Nanobody design against a phage gp6-like head-tail connector protein

Target, a phage gp6-like head-tail connector protein from bacteria: MAITYEENRATFASVIYEDEVVSFRDFLQGCAGDEVIFNFSECEDVHLAVLQLIMAYKKNYAVSYEFGDSKKLFQQVLEGFDTSENHCN

Starting nanobody, numbered sequentially rather than by an antibody scheme: ELQLVESGGGLVQAGGSLTVSCAASGDPAIILLMGWSRQAPGKERELVAEIDMYGKTNYADTVKGRFTISRDNAKNTLYLQMNSLKPEDTAMYYCAAVTYGRLHISFHWGQGTQVTVSG

The two are predicted to dock like this:
């Protein structure tokens, strides 16, 4: 499993394929109401549906991100993606 | 699959100028964002400059007015023009890109190019 789940924490490692999207959705549904922490420190590649689920969760609930030093550019993309989705929808 | 190769690093005197380049090659994924980061000995890697697919740029406060990021889309090459260089600009400079393709967002680093500012 490339996504590791703990209470209100998901850790993404390596490449996250579409076949993990349903379990991730179920994880978020189980966390609904709570802040969830998303760790991308070891993530190289992620299916867009995972990011879409995070953005949907963020509309109603608190989220926070954990990046390694080399992944700070990825933080900028997540922030820009949220803005683009709001403007392009 | 996307490969990033930095070049143009070297030794330069304080007050001088240097341009570093990053050639992107490989998979024809869409490049959403490219940027430069740097890491000096004993320090954390810091984001220096970024440019998005629409040409919007952002800079760290420590380099504003001295550094200019640009991208040549025809050559698929990212540039960082560094002017008024100071010894504290000495670092390994890393090119990075975030791409989109086949419903995936992918993160890419280059191997870095060393910039050393003396004097």
């Amino acid at each position: 499993m490339a996504i590791t789940y703990e209470e209100n924490r998901a850790t993404f490692a390596s490449v996250i394929y579409e076949d993990e999207v349903v379990s991730f959705r179920d994880f978020l549904q189980g966390c609904a109401g709570d802040e969830v922490i998303f760790n991308f420190s070891e993530c190289e590649d992620v299916h867009l549906a995972v990011l879409q689920l995070i953005m949907a969760y963020k509309k109603n609930y608190a989220v926070s991100y954990e990046f390694g030093d080399s992944k700070k550019l990825f933080q900028q993309v997540l922030e820009g993606f949220d803005t683009s989705e709001n403007h392009c929808n | 699959e996307l490969q990033l190769v930095e070049s143009g690093g070297g030794l330069v005197q304080a007050g001088g100028s240097l341009t570093v380049s990053c050639a992107a090659s490989g998979d024809p994924a869409i490049i959403l964002l490219m940027g430069w980061s740097r890491q000096a000995p004993g320090k954390e890697r810091e984001l220096v400059a970024e440019i998005d697919m629409y040409g919007k740029t952002n800079y760290a406060d420590t380099v504003k007015g001295r550094f200019t990021i640009s991208r040549d889309n025809a050559k698929n090459t990212l540039y960082l023009q560094m002017n008024s260089l100071k010894p504290e600009d000495t670092a390994m400079y890393y090119c990075a890109a975030v791409t989109y393709g086949r419903l995936h967002i992918s993160f890419h680093w280059g191997q870095g190019t060393q910039v050393t500012v003396s004097g």

All structures and effects on binding were computed with a model, and none was measured.

1. The first mutant replaced H with D at position 104, in the nanobody's CDR3. H104 had rested against target Y17, D45, V46 and H47 and hydrogen-bonded to D45. The mutant ranked far lower than the starting sequence and could not be placed reliably. The new carboxylate was probably repelled by target D45.

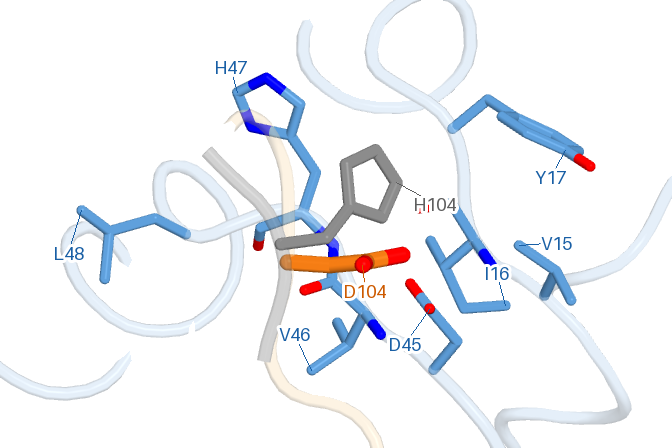
H to D at position 104, overlaid on the parent's pose near target Y17, D45 and H47, with the old side chain gray, the new one orange and the target blue. Only one of the repeated predictions is pictured each time, with dashes for its possible hydrogen bonds; the text goes by what most predictions agree on, which may be fewer bonds.

2. Three replacements came together: L to Y at position 33 in CDR1, and L to Y at position 103 and F to W at position 107 in CDR3. L33 had touched target L73 and V77, L103 target H47 and L48, and F107 target E44, S70, K71, L73 and F74. The predicted effect was strongly negative, with no dependable pose. The larger side chains may have crowded the interface, though none could be singled out.

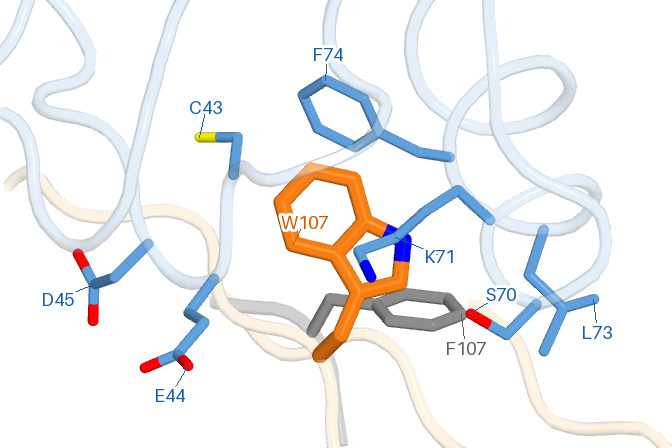
F to W at position 107, with target E44, K71, L73 and F74.

3. The replacement A to V at position 29 altered a CDR1 residue with no lasting target contact. This mutant ranked higher and became the parent sequence. V29 also stayed clear of the target, but binder E50 now reached target L73, and binder V98 reached target F74. The effect was presumably indirect, perhaps through loop shape.

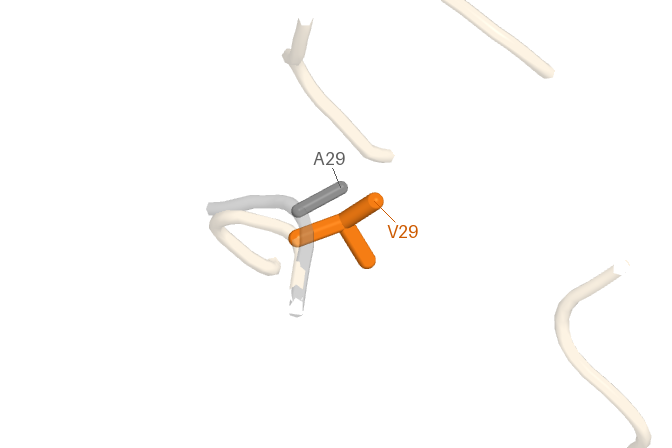
A to V at position 29, with no target residue close enough to draw.

4. Next came G to N at position 35, where the CDR1 glycine had only grazed target L73. The result ranked far worse than the parent sequence. N35 pressed against L73, while binder L33 and E50 lost touch with it. The added side chain seemingly disturbed the neighboring packing, and gains such as a salt bridge from binder E44 to target K72 did not compensate.

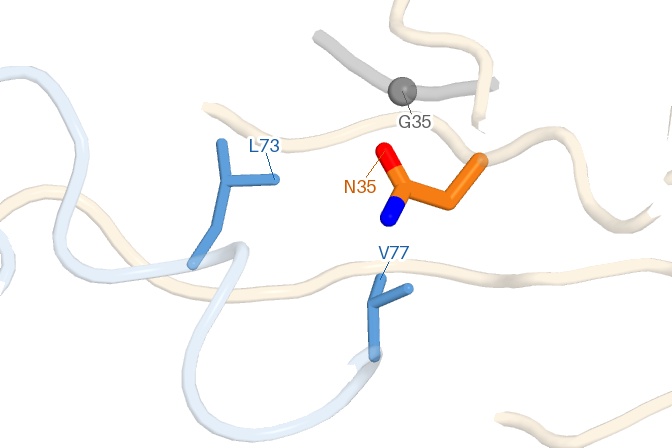
G to N at position 35, beside target L73 and V77.

5. This mutant carried F to H at position 107. F107 had lain against target C43, E44 and F74, with a backbone hydrogen bond to E44. The ranking fell sharply. The nanobody adopted a different pose, with H107 against target F81, suggesting that a smaller, polar ring could not hold the hydrophobic site beside F74.

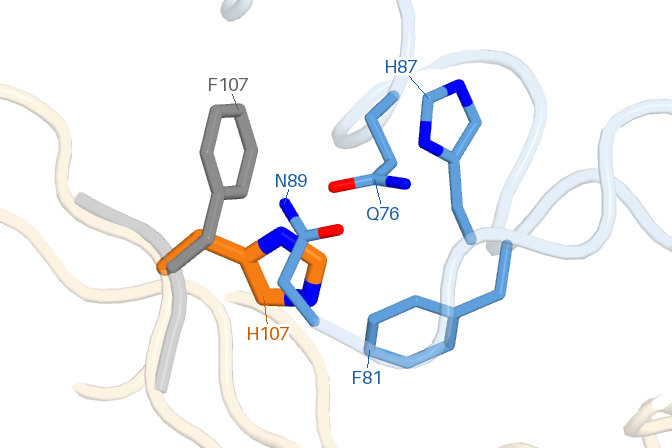
F to H at position 107, with the old binder overlaid on the new pose near target Q76, F81, H87 and N89.

6. The replacement V to D at position 98 changed a CDR3 residue nestled against L73, F74 and V77 on a target helix. Its predicted effect was large and negative, and no reliable complex emerged. Burying a charge among these nonpolar side chains would probably strip away its water without supplying a partner.

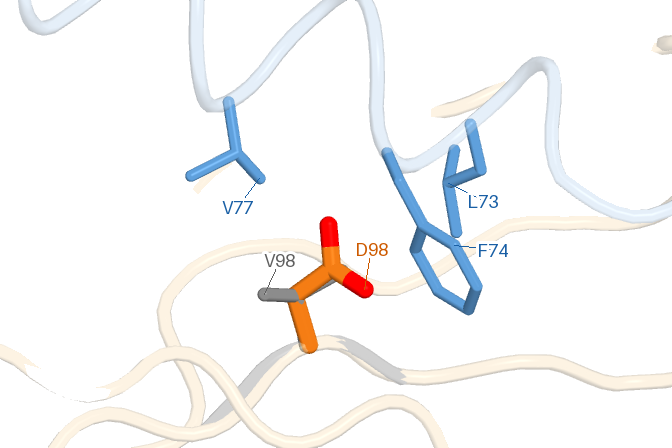
V to D at position 98, overlaid on the parent's pose beside target L73, F74 and V77.

7. One mutant combined L to A at position 33, H to R at position 104 and F to H at position 107. The old residues had met the target around L73, D45 and F74, respectively. It ranked far lower, and its placement was uncertain. H107 alone had already been costly and may have sufficed here.

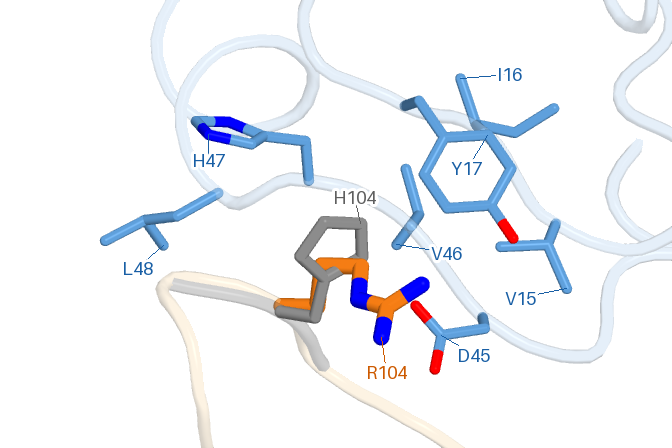
H to R at position 104, superposed on the parent's pose near target Y17, D45 and H47.

8. With V to N at position 98, a neutral amide replaced the valine facing target L73, F74 and V77. This ranked much worse and gave no trustworthy pose. Since both D and N fared poorly, the patch appeared to reject polarity even without a charge.

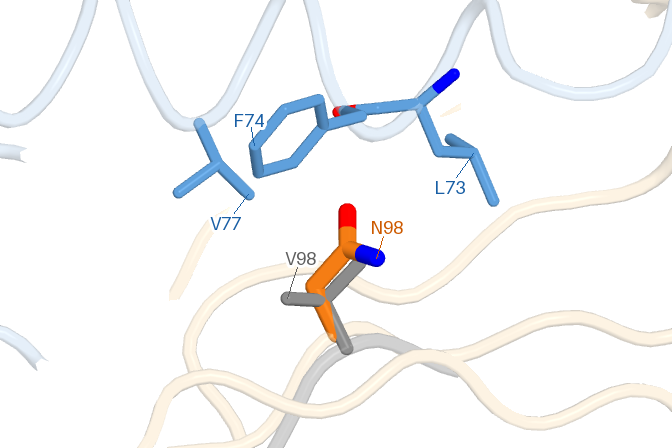
V to N at position 98, with target L73, F74 and V77.

9. CDR3 received V to F at position 98, Y to F at position 100 and S to Y at position 106. V98 had sat on the target's helical patch, Y100 had touched target L48, and S106 had hydrogen-bonded to target D45. The predicted effect was strongly negative, leaving the pose unresolved. Excess bulk at 98 or 106 was plausible, but this mutant could not separate the causes.

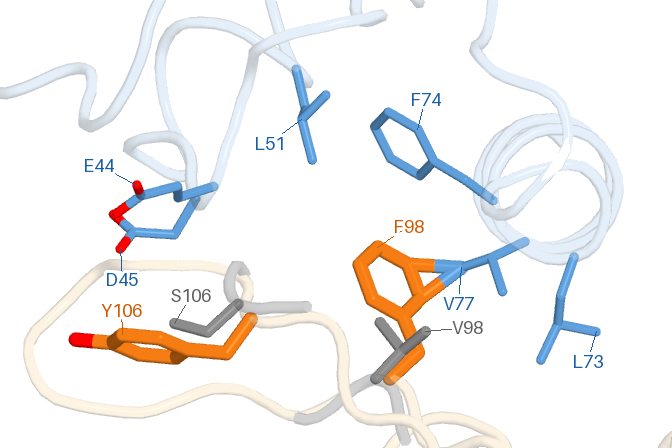
V to F at position 98 and S to Y at position 106, with target D45, L73, F74 and V77.

10. The replacement H to R at position 104 was tested alone, at the histidine lying across target Y17, D45, V46 and H47. It ranked about level with the parent sequence and was not kept. R104 formed a salt bridge with target D45 and a hydrogen bond to the backbone of target I16, but lost V46. New polar bonds may have offset the loss of the ring's packing.

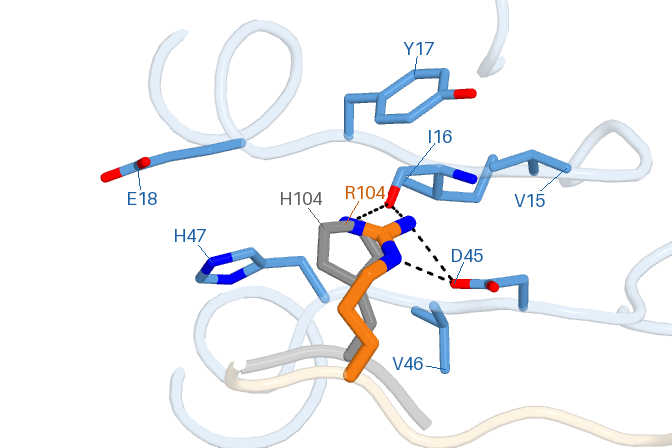
H to R at position 104, among target I16, Y17, D45 and H47.

11. Here G to F at position 35 accompanied H to R at position 104 and F to H at position 107. G35 had brushed target L73, while H104 and F107 had engaged the regions around target D45 and F74. The combination ranked far worse, without a credible pose. H107 was again a suspect, and a ring at 35 probably lacked room.

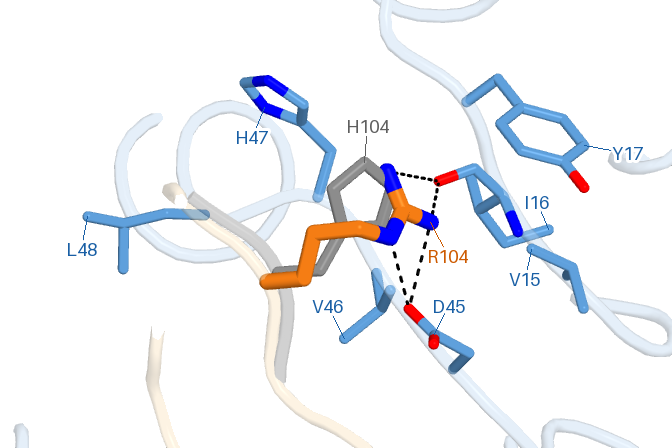
H to R at position 104, near target Y17, D45, V46 and H47.

12. On its own, S to Y at position 106 exchanged the serine bonded to target D45 for a large phenol. The mutant ranked much lower and could not be positioned with confidence. Tyrosine retains a hydroxyl, but likely carried it too far out to preserve that bond. This replacement could have been enough to explain mutant 9.

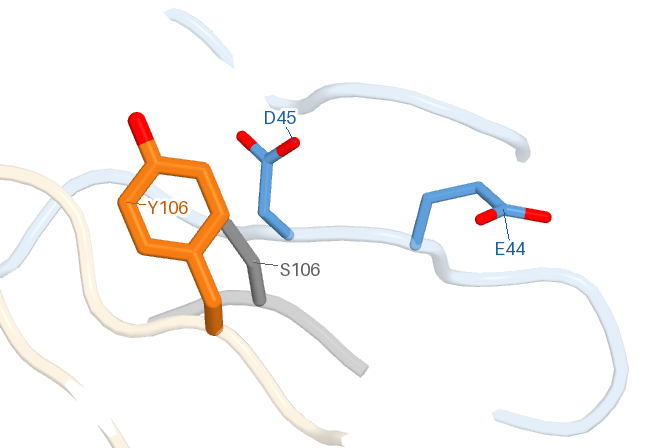
S to Y at position 106, beside target E44 and D45.

13. This mutant joined a reversion, V to A at position 29, with L to K at position 33 and T to I at position 57 in CDR2. Of the old residues, only L33 had consistently touched the target, at L73 and V77. The predicted effect was positive, and all three entered the parent sequence. K33 kept those contacts and added a hydrogen bond to target Q76, while A29 and I57 made no stable contact. Binder I105 traded target L51 for L78, and binder Y100 lost target L48. Lysine plausibly suited this site by offering a nonpolar stem and a polar tip, although its contribution was not isolated.

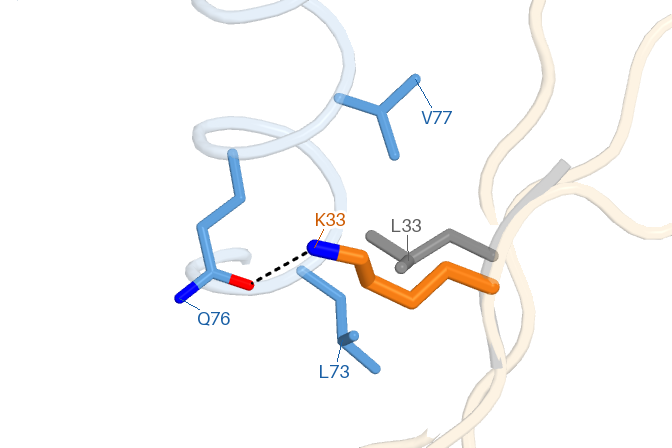
L to K at position 33, with target L73, Q76 and V77.

14. The new parent sequence received H to R at position 104, where histidine still contacted target Y17, D45, V46 and H47. It ranked far lower. R104 again bonded to target I16 and D45, but touched neither V46 nor H47, and binder K33 and E50 lost their hydrogen bonds to target Q76. Arginine may have shifted the nanobody enough to break bonds this parent relied on, which would explain why a once neutral replacement became costly.

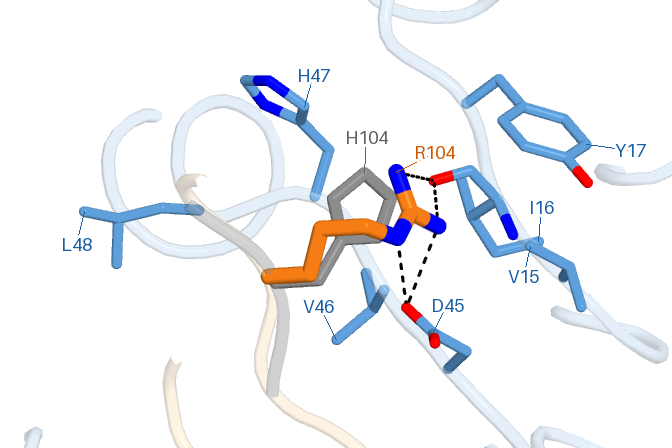
H to R at position 104, alongside target I16, Y17, D45 and H47.

15. The replacement I to Y at position 31 involved a CDR1 residue without persistent target contact. The mutant ranked better and was carried forward as the parent sequence. Y31 made no stable contact either, but binder Y100 regained target L48, and binder I105 regained target L51 while losing F74. A small adjustment of CDR3 was possible, though no direct contact explained the gain.

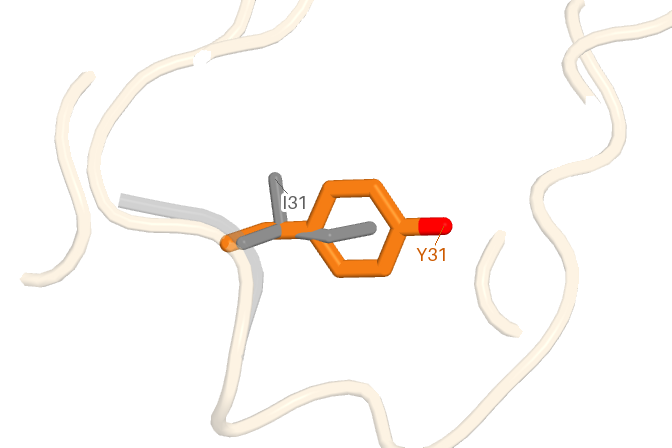
I to Y at position 31, with no target residue near enough to show.

16. With Y to F at position 100, the CDR3 ring resting on target L48 lost its hydroxyl. The predicted effect was negative, so tyrosine stayed. F100 still touched L48, and the contacts did not account for the difference.

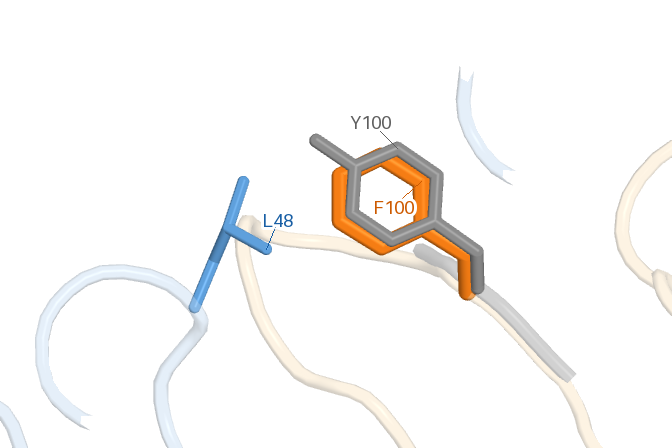
Y to F at position 100, next to target L48.

The best design was mutant 15, which ranked far higher than the start. It carried I to Y at position 31, L to K at position 33 and T to I at position 57, with position 29 back to A.

Final sequence: ELQLVESGGGLVQAGGSLTVSCAASGDPAIYLKMGWSRQAPGKERELVAEIDMYGKINYADTVKGRFTISRDNAKNTLYLQMNSLKPEDTAMYYCAAVTYGRLHISFHWGQGTQVTVSG

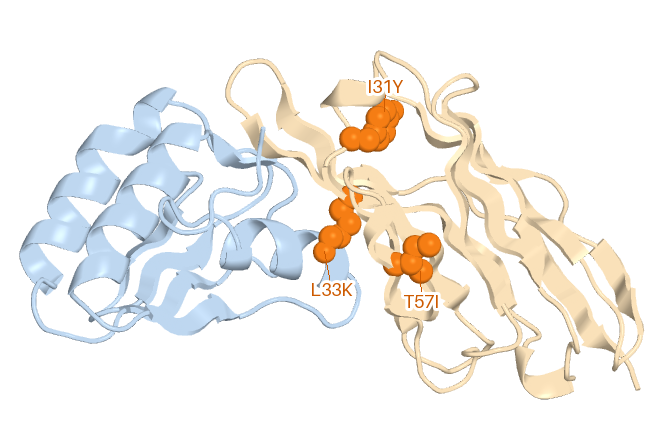
The whole final complex, with the target pale blue, the binder pale orange and the side chains that differ from the start as orange spheres.

The predictions favored a binder whose CDR3 paired with the target's backbone, through L103, I105 and F107 bonding to target L48, V46 and E44, respectively. Along this stretch, they preferred histidine at 104 and a small hydrogen-bonding serine at 106, both facing target D45. The target's hydrophobic surface was best served by a compact nonpolar valine at 98 and phenylalanine at 107, supported by binder I105, with tyrosine preferred at 100. Beside it, binder K33 and E50 combined packing against target L73 with hydrogen bonds to Q76, while binder Y31 appeared to help indirectly.

The predictions disfavored an acid at 104, polar replacements at 98 and 107, a large ring at 106 and added bulk at G35. Arginine at 104 was at best neutral, and its predicted effect depended on the rest of the sequence.